# Changing a nanobody against a DUF3892 protein

The target is a DUF3892 domain-containing protein from Cystobacterineae, and the sequence used here may be a single domain of it.

Target sequence: MVYITHIRLSAGGTTLKHITDLYWHNPQTGESGASPRANMVDWIDRGGDARVKDQQGEVKVEVVRDQPPYLRTVANGRTTDNLLSLPRF

The binder is a 125-residue nanobody (VHH), numbered sequentially along its chain rather than by an antibody scheme.

Starting sequence: QVQLVESGGGSVQAGGSLRLSCVASGDTIYVLAMGWFRQAPGKEREGVAALSRLRGSTYYADSVKGRFTVSLDNAKNTVYLQMNSLKPEDTALYYCAAGKRSSGDFLSPSEYDYWGQGTQVTVSA

Predicted complex (target, then binder):
Amino acid sequence: MVYITHIRLSAGGTTLKHITDLYWHNPQTGESGASPRANMVDWIDRGGDARVKDQQGEVKVEVVRDQPPYLRTVANGRTTDNLLSLPRF
Amino acid sequence: QVQLVESGGGSVQAGGSLRLSCVASGDTIYVLAMGWFRQAPGKEREGVAALSRLRGSTYYADSVKGRFTVSLDNAKNTVYLQMNSLKPEDTALYYCAAGKRSSGDFLSPSEYDYWGQGTQVTVSA
């Protein structure tokens, strides 16, 4: 399980589809690093557990099956803004 | 680009131990997997041990399970291979590898984008 703590967007991009890279932190090992979106998508599709943490708890990161696939956070069956609210790196 | 430099190879008698080190430098934040491979003369390169940074898990070839341990020192960007109870069949050129992919076969050379020069391990009977 990793937390997504920072995002990188394409130039001029403002939407979930414009997230190009994700910075992750593994709380069990203390390791951190970056991943291109496609590699994070593949990891989640193979059973990887990625989350965004806020004051109220944790929300799961899901793959949206578009072309190309992208990532979102979901609470109560609805897309949330937890990813787009993250600091940039 | 990621540069990998192995060290710690040498000659040892059967039953002995060696510790290999691999120092990574360059654009290492995108590295998701690190592994050790080996190639003996006349044989194909084979995966020995690997670790996934996303899962924090390790993987071993059946031939080395219980004898070899792979580990990572994050602060030094260094991956280690502790080799115990060495056998003559462990004799090979050992390579460090780093990959930016998160696929499930971490002992496959095709999962790795960057390779070191290799360090020789020779185990005498």

The target's site spans strand residues Val2, Arg8, Asp21, Trp24, Asn26 and Glu31 through Pro36, helical residues Asn39, Met40, Trp43 and Arg46, and loop residues Thr29 and Phe89. All structures and outcomes here are computed predictions, unverified by experiment.

Each design is made from, and compared with, the best one so far, called the template. The starting nanobody is the first template.

## Y30N

Per the model, Y30N probably impairs recognition of the target, so the template stays.

The binder's Tyr30, in CDR1, hydrogen-bonds to the target's Arg8 and Asp21 and rests against Asp21, Ala34, Ser35 and Pro36. With asparagine, the model cannot place the binder reliably. An amide can form hydrogen bonds, but it is probably too short to reach the same partners and cannot cover the surface as a ring does.

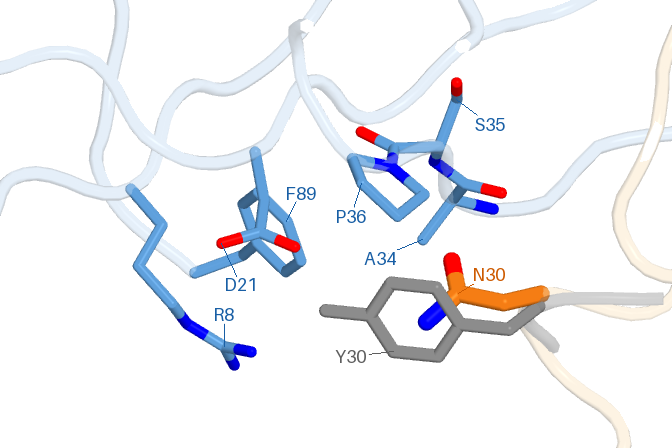
Y30N overlaid on the template's pose near target Arg8, Asp21 and Pro36, with the old side chain gray, the new one orange and target residues blue. Here and below, any dashes link polar atoms that lie close in one sampled model; some don't hold up in repeat predictions, and the text doesn't count them.

## S102T

S102T is predicted to bind more loosely than the template and is dropped.

The binder's Ser102, in CDR3, lies against Trp43 on the target's helix. Threonine keeps the hydroxyl and adds only a methyl group, yet the complex becomes uncertain. Branching so near the backbone may crowd the spot or bend the loop, though no contacts are available to confirm this.

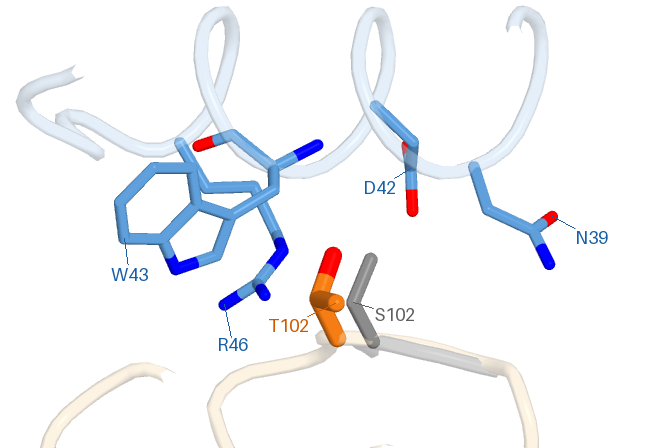
S102T beside target Asn39, Asp42, Trp43 and Arg46.

## R53E

According to the prediction, R53E makes the binder worse at holding the target, and the arginine stays.

The binder's Arg53, in CDR2, forms a salt bridge with the target's Glu31, hydrogen-bonds to the backbone of Ser32 and leans on Trp24. The glutamate design has no dependable binding geometry. Reversing the charge would put an acid beside Glu31, probably turning attraction into repulsion.

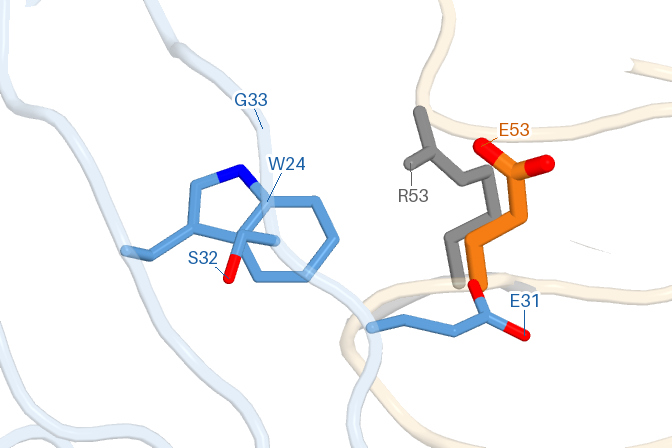
R53E overlaid on the template's pose near target Trp24, Glu31 and Ser32.

## S102W

For S102W, the predicted effect on binding is a large increase, and this design becomes the template.

Where the binder's serine meets only Trp43, tryptophan nestles among the target's Val2, Trp24, Ser35, Asn39, Met40 and Trp43, and hydrogen-bonds to Ser35. Its broad indole ring appears to fill a largely hydrophobic hollow between strands and helix.

The binder also shifts. Its Arg53 loses contact with the target's Trp24, its Leu54 with Trp43, and its framework Asn74 no longer presses against Glu31. The new packing seems to outweigh these losses.

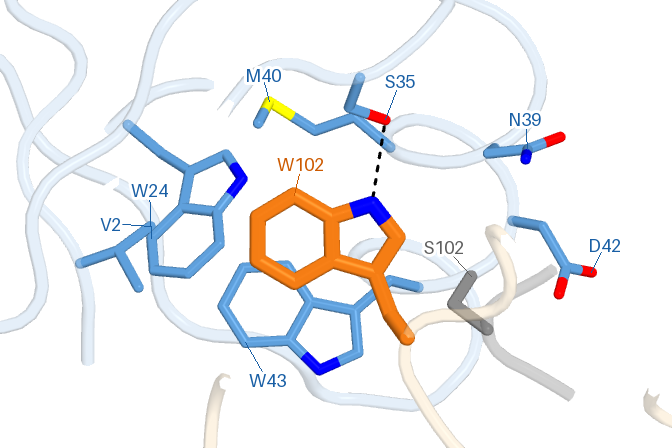
S102W among target Val2, Trp24, Ser35, Asn39, Met40 and Trp43.

## I29S

In silico, the affinity of the I29S design falls far below the template's, and the change is discarded.

The binder's Ile29, in CDR1, sits against the target's Ala34, and their backbones share a hydrogen bond. With serine, no convincing complex emerges. Serine has the same backbone groups, so the isoleucine side chain probably matters, either by covering Ala34 or by holding the loop in shape.

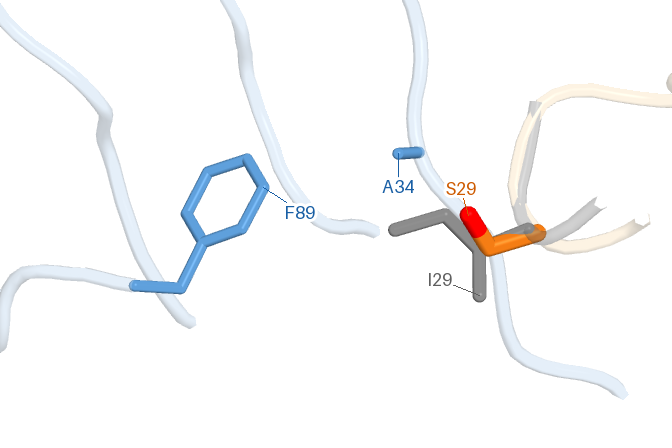
I29S near target Ala34 and Phe89.

## R53K

The model suggests that R53K impairs recognition of the target, so it is not carried forward.

Lysine keeps the positive charge of the binder's Arg53 but only grazes the target's Thr29, Glu31 and Ser32. The salt bridge to Glu31 and the hydrogen bond to the Ser32 backbone both disappear. Charge alone therefore looks insufficient: arginine's longer reach and flat guanidinium group probably let it serve both partners at once.

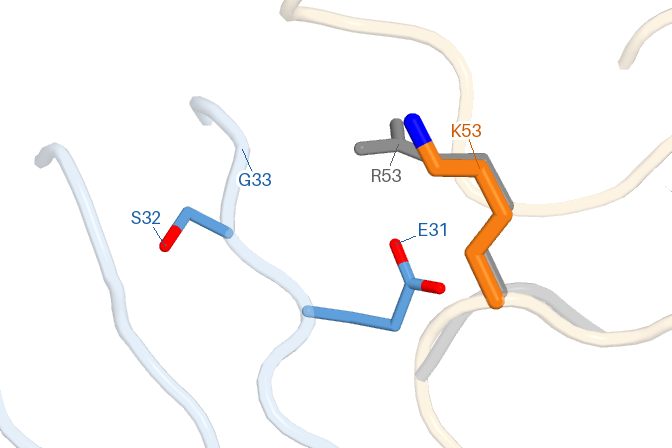
R53K beside target Glu31, Ser32 and Gly33.

## G56S

G56S probably binds more loosely than the template in the model, and the glycine is retained.

The binder's Gly56, in CDR2, only brushes the target's Thr29, whereas serine makes fuller contact with it. That added contact does not explain the decline. One possibility is that the loop needs a backbone shape that glycine adopts more easily.

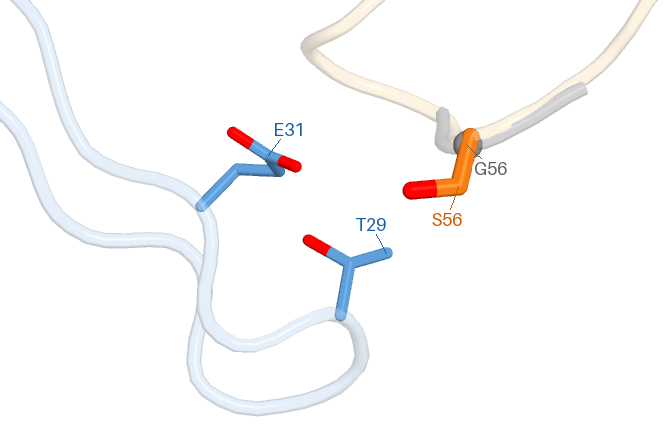
G56S near target Thr29 and Glu31.

## L54I

By the prediction, L54I makes the binder no better or worse at holding the target, so the template is unchanged.

The binder's Leu54, in CDR2, rests on the target's Trp24 and hydrogen-bonds through its backbone to Asn26. Isoleucine does both as well. These side chains share their size and hydrophobic character, and the position seems indifferent to where they branch.

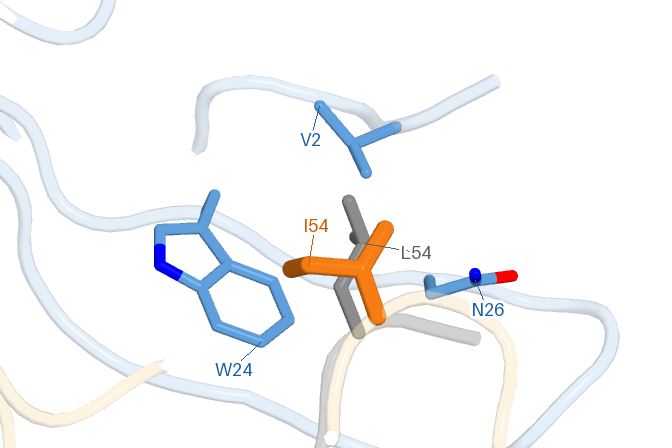
L54I beside target Val2, Trp24 and Asn26.

## S103R

The computed effect of S103R is a large decrease in binding, and the design is set aside.

The binder's Ser103, in CDR3, lies at the edge of the interface, in faint contact with the target's Trp43 and Arg46. Arginine brings a positive charge close to Arg46, and repulsion is the likely cost. Even a position that contributes little can do harm when its charge matches a neighbor's.

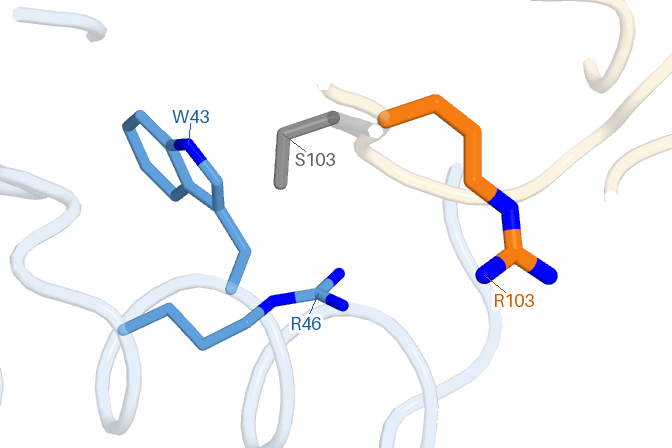
S103R near target Trp43 and Arg46.

## Y30K

With Y30K, modelled affinity declines sharply relative to the template, which keeps its tyrosine.

The model finds no trustworthy arrangement once lysine replaces the binder's Tyr30. Lysine could in principle pair with the target's Asp21, but it would also approach the positive Arg8. Like asparagine, it lacks a ring to lay across Ala34, Ser35 and Pro36, which may be the shared problem.

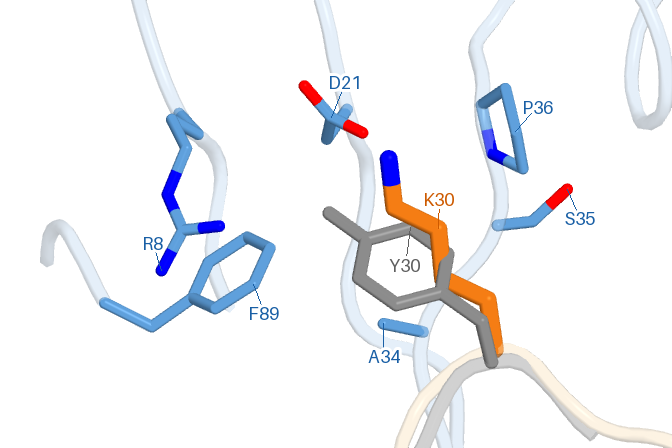
Y30K overlaid on the template's pose near target Arg8, Asp21 and Pro36.

## W102I

Per the model, W102I probably impairs recognition severely, and the tryptophan stays.

Isoleucine at binder position 102 leaves the docking unresolved. It is hydrophobic, but it is probably too small to span the hollow from the target's Trp24 to Trp43, and its side chain cannot hydrogen-bond to Ser35. It also branches next to the backbone, as threonine does, which may add to the poor fit.

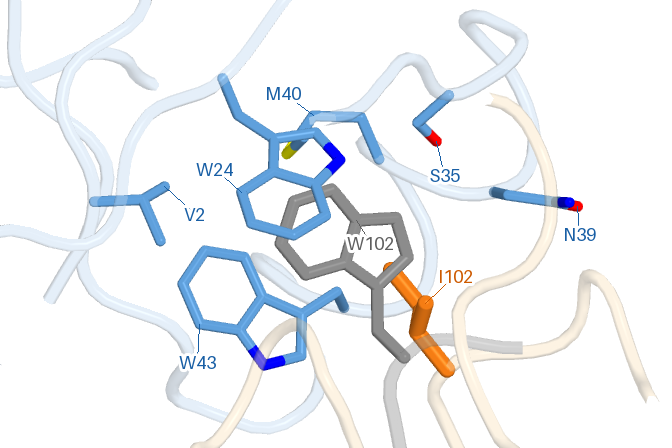
W102I among target Val2, Trp24, Ser35, Met40 and Trp43.

## L54F

L54F is predicted to bind more tightly than the template and takes its place, carrying S102W + L54F forward.

The binder's Phe54 keeps the backbone hydrogen bond to the target's Asn26, but it settles against Val2 and Trp43 instead of Trp24. The binder's Trp102 touches these residues too. The larger, flat ring probably extends that hydrophobic cluster in a way that neither leucine nor isoleucine can.

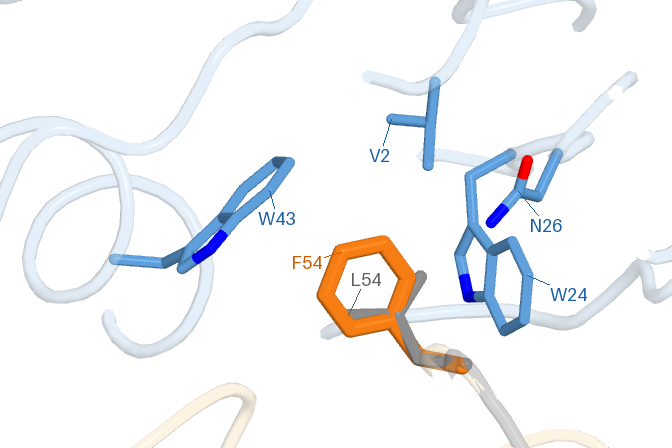
L54F among target Val2, Trp24, Asn26 and Trp43.

## Y30D

According to the prediction, Y30D makes the binder much worse at holding the target, and it is dropped.

Aspartate in place of the binder's Tyr30 yields no reliable complex. Its negative charge might suit the target's Arg8, but it would be unwelcome beside Asp21. Since neutral and positive replacements also fare poorly, losing tyrosine's ring and well-placed hydroxyl is the simpler explanation.

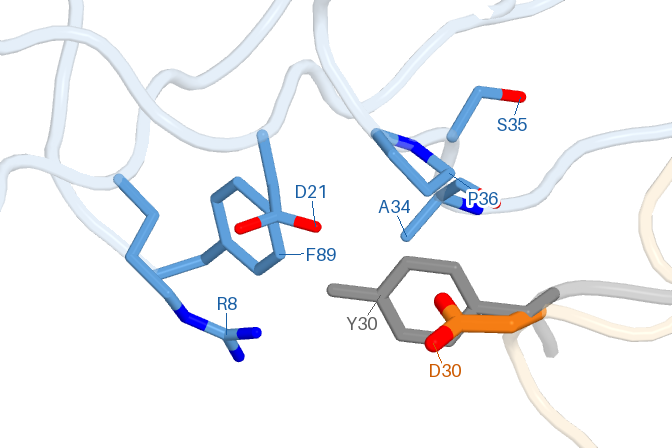
Y30D near target Arg8, Asp21, Ala34 and Pro36.

## W102S

For W102S, the model gives a large decrease in binding, so the template stands.

Restoring the binder's original serine leaves only the contact with the target's Trp43. The packing against Val2, Trp24, Ser35, Asn39 and Met40 is gone, along with the hydrogen bond to Ser35. Because the binder's Phe54 is still present, this design indicates that it cannot make up for the missing tryptophan.

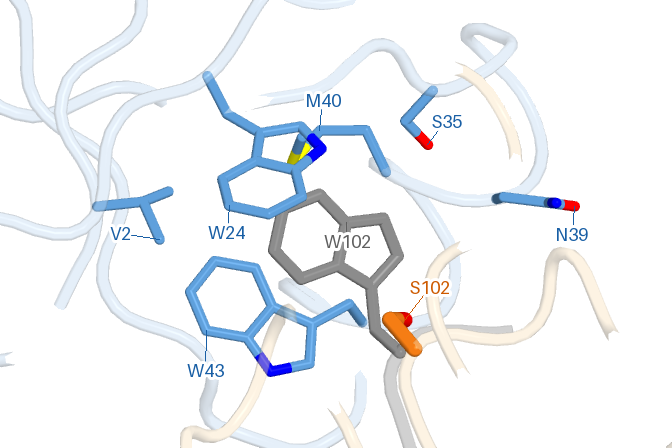
W102S among target Val2, Trp24, Ser35, Met40 and Trp43.

## G104A

In silico, the affinity of the G104A design is on par with the template's, and the change is not kept.

At binder position 104, in CDR3, glycine and alanine alike only skim the target's Arg46. Elsewhere, the binder's Trp102 gains a backbone hydrogen bond to Arg46, while its Phe54 loses contact with Val2. These small rearrangements may offset each other.

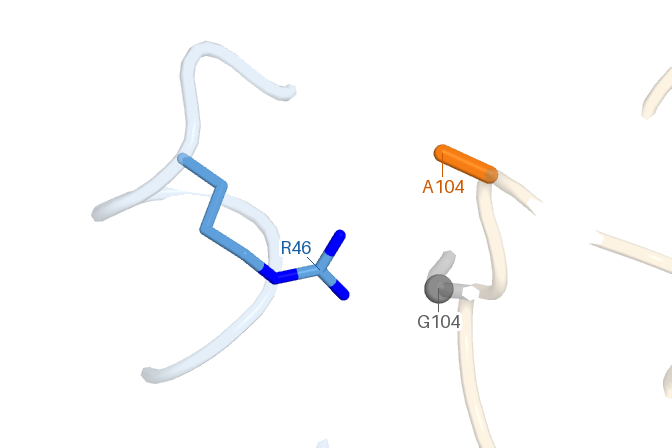
G104A beside target Arg46.

## Y30R

The model expects Y30R to impair recognition severely, and the template remains.

With arginine replacing the binder's Tyr30, the binding mode is again uncertain. Arginine is long and can donate hydrogen bonds to the target's Asp21, but it would bring a like charge toward Arg8. As with the other replacements, it probably cannot combine a ring's packing with a neutral hydroxyl that both donates and accepts.

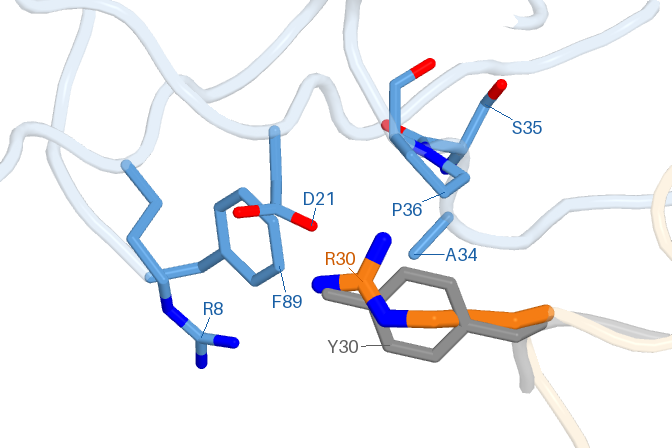
Y30R overlaid on the template's pose near target Arg8, Asp21 and Pro36.

## The final design: S102W + L54F

The best design overall carries S102W + L54F. It is predicted to bind far better than the starting nanobody, and its interface is modelled with confidence.

Final sequence: QVQLVESGGGSVQAGGSLRLSCVASGDTIYVLAMGWFRQAPGKEREGVAALSRFRGSTYYADSVKGRFTVSLDNAKNTVYLQMNSLKPEDTALYYCAAGKRWSGDFLSPSEYDYWGQGTQVTVSA

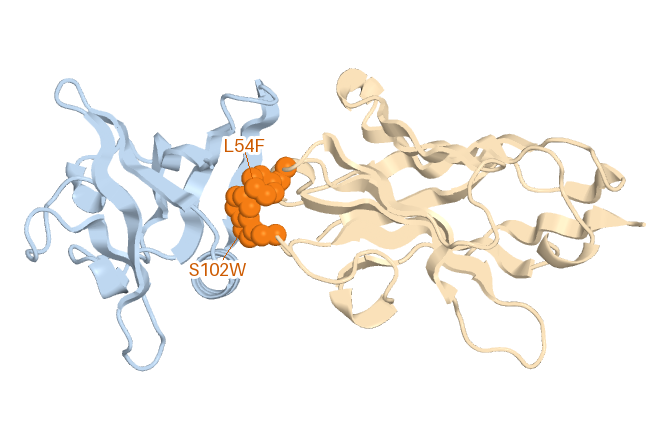
The whole final complex, with the target pale blue, the binder pale orange and the side chains changed by S102W + L54F as orange spheres.

## What this target wants from a binder

The predictions favor large aromatic side chains against the hydrophobic patch around the target's Val2, Trp24, Met40 and Trp43. Tryptophan at binder position 102 brings the largest gain, while serine, threonine and isoleucine serve poorly. At position 54, phenylalanine is preferred to leucine or isoleucine.

Along the target's strands, the predictions favor keeping the binder's Tyr30 for Arg8, Asp21 and the stretch from Ala34 to Pro36, its hydrophobic Ile29 against Ala34, and its Arg53 for Glu31 and the Ser32 backbone. The final interface also includes the binder's Leu32 against Trp24, its Asn74 hydrogen-bonded to Glu31, and a backbone hydrogen bond from its Lys100 to Asn39, although no design tests these positions.

The model disfavors asparagine or charged residues at binder position 30, serine at 29 or 56, and either glutamate or lysine at 53. It also argues against arginine at 103, close to the target's Arg46. At position 104, glycine and alanine appear equally acceptable.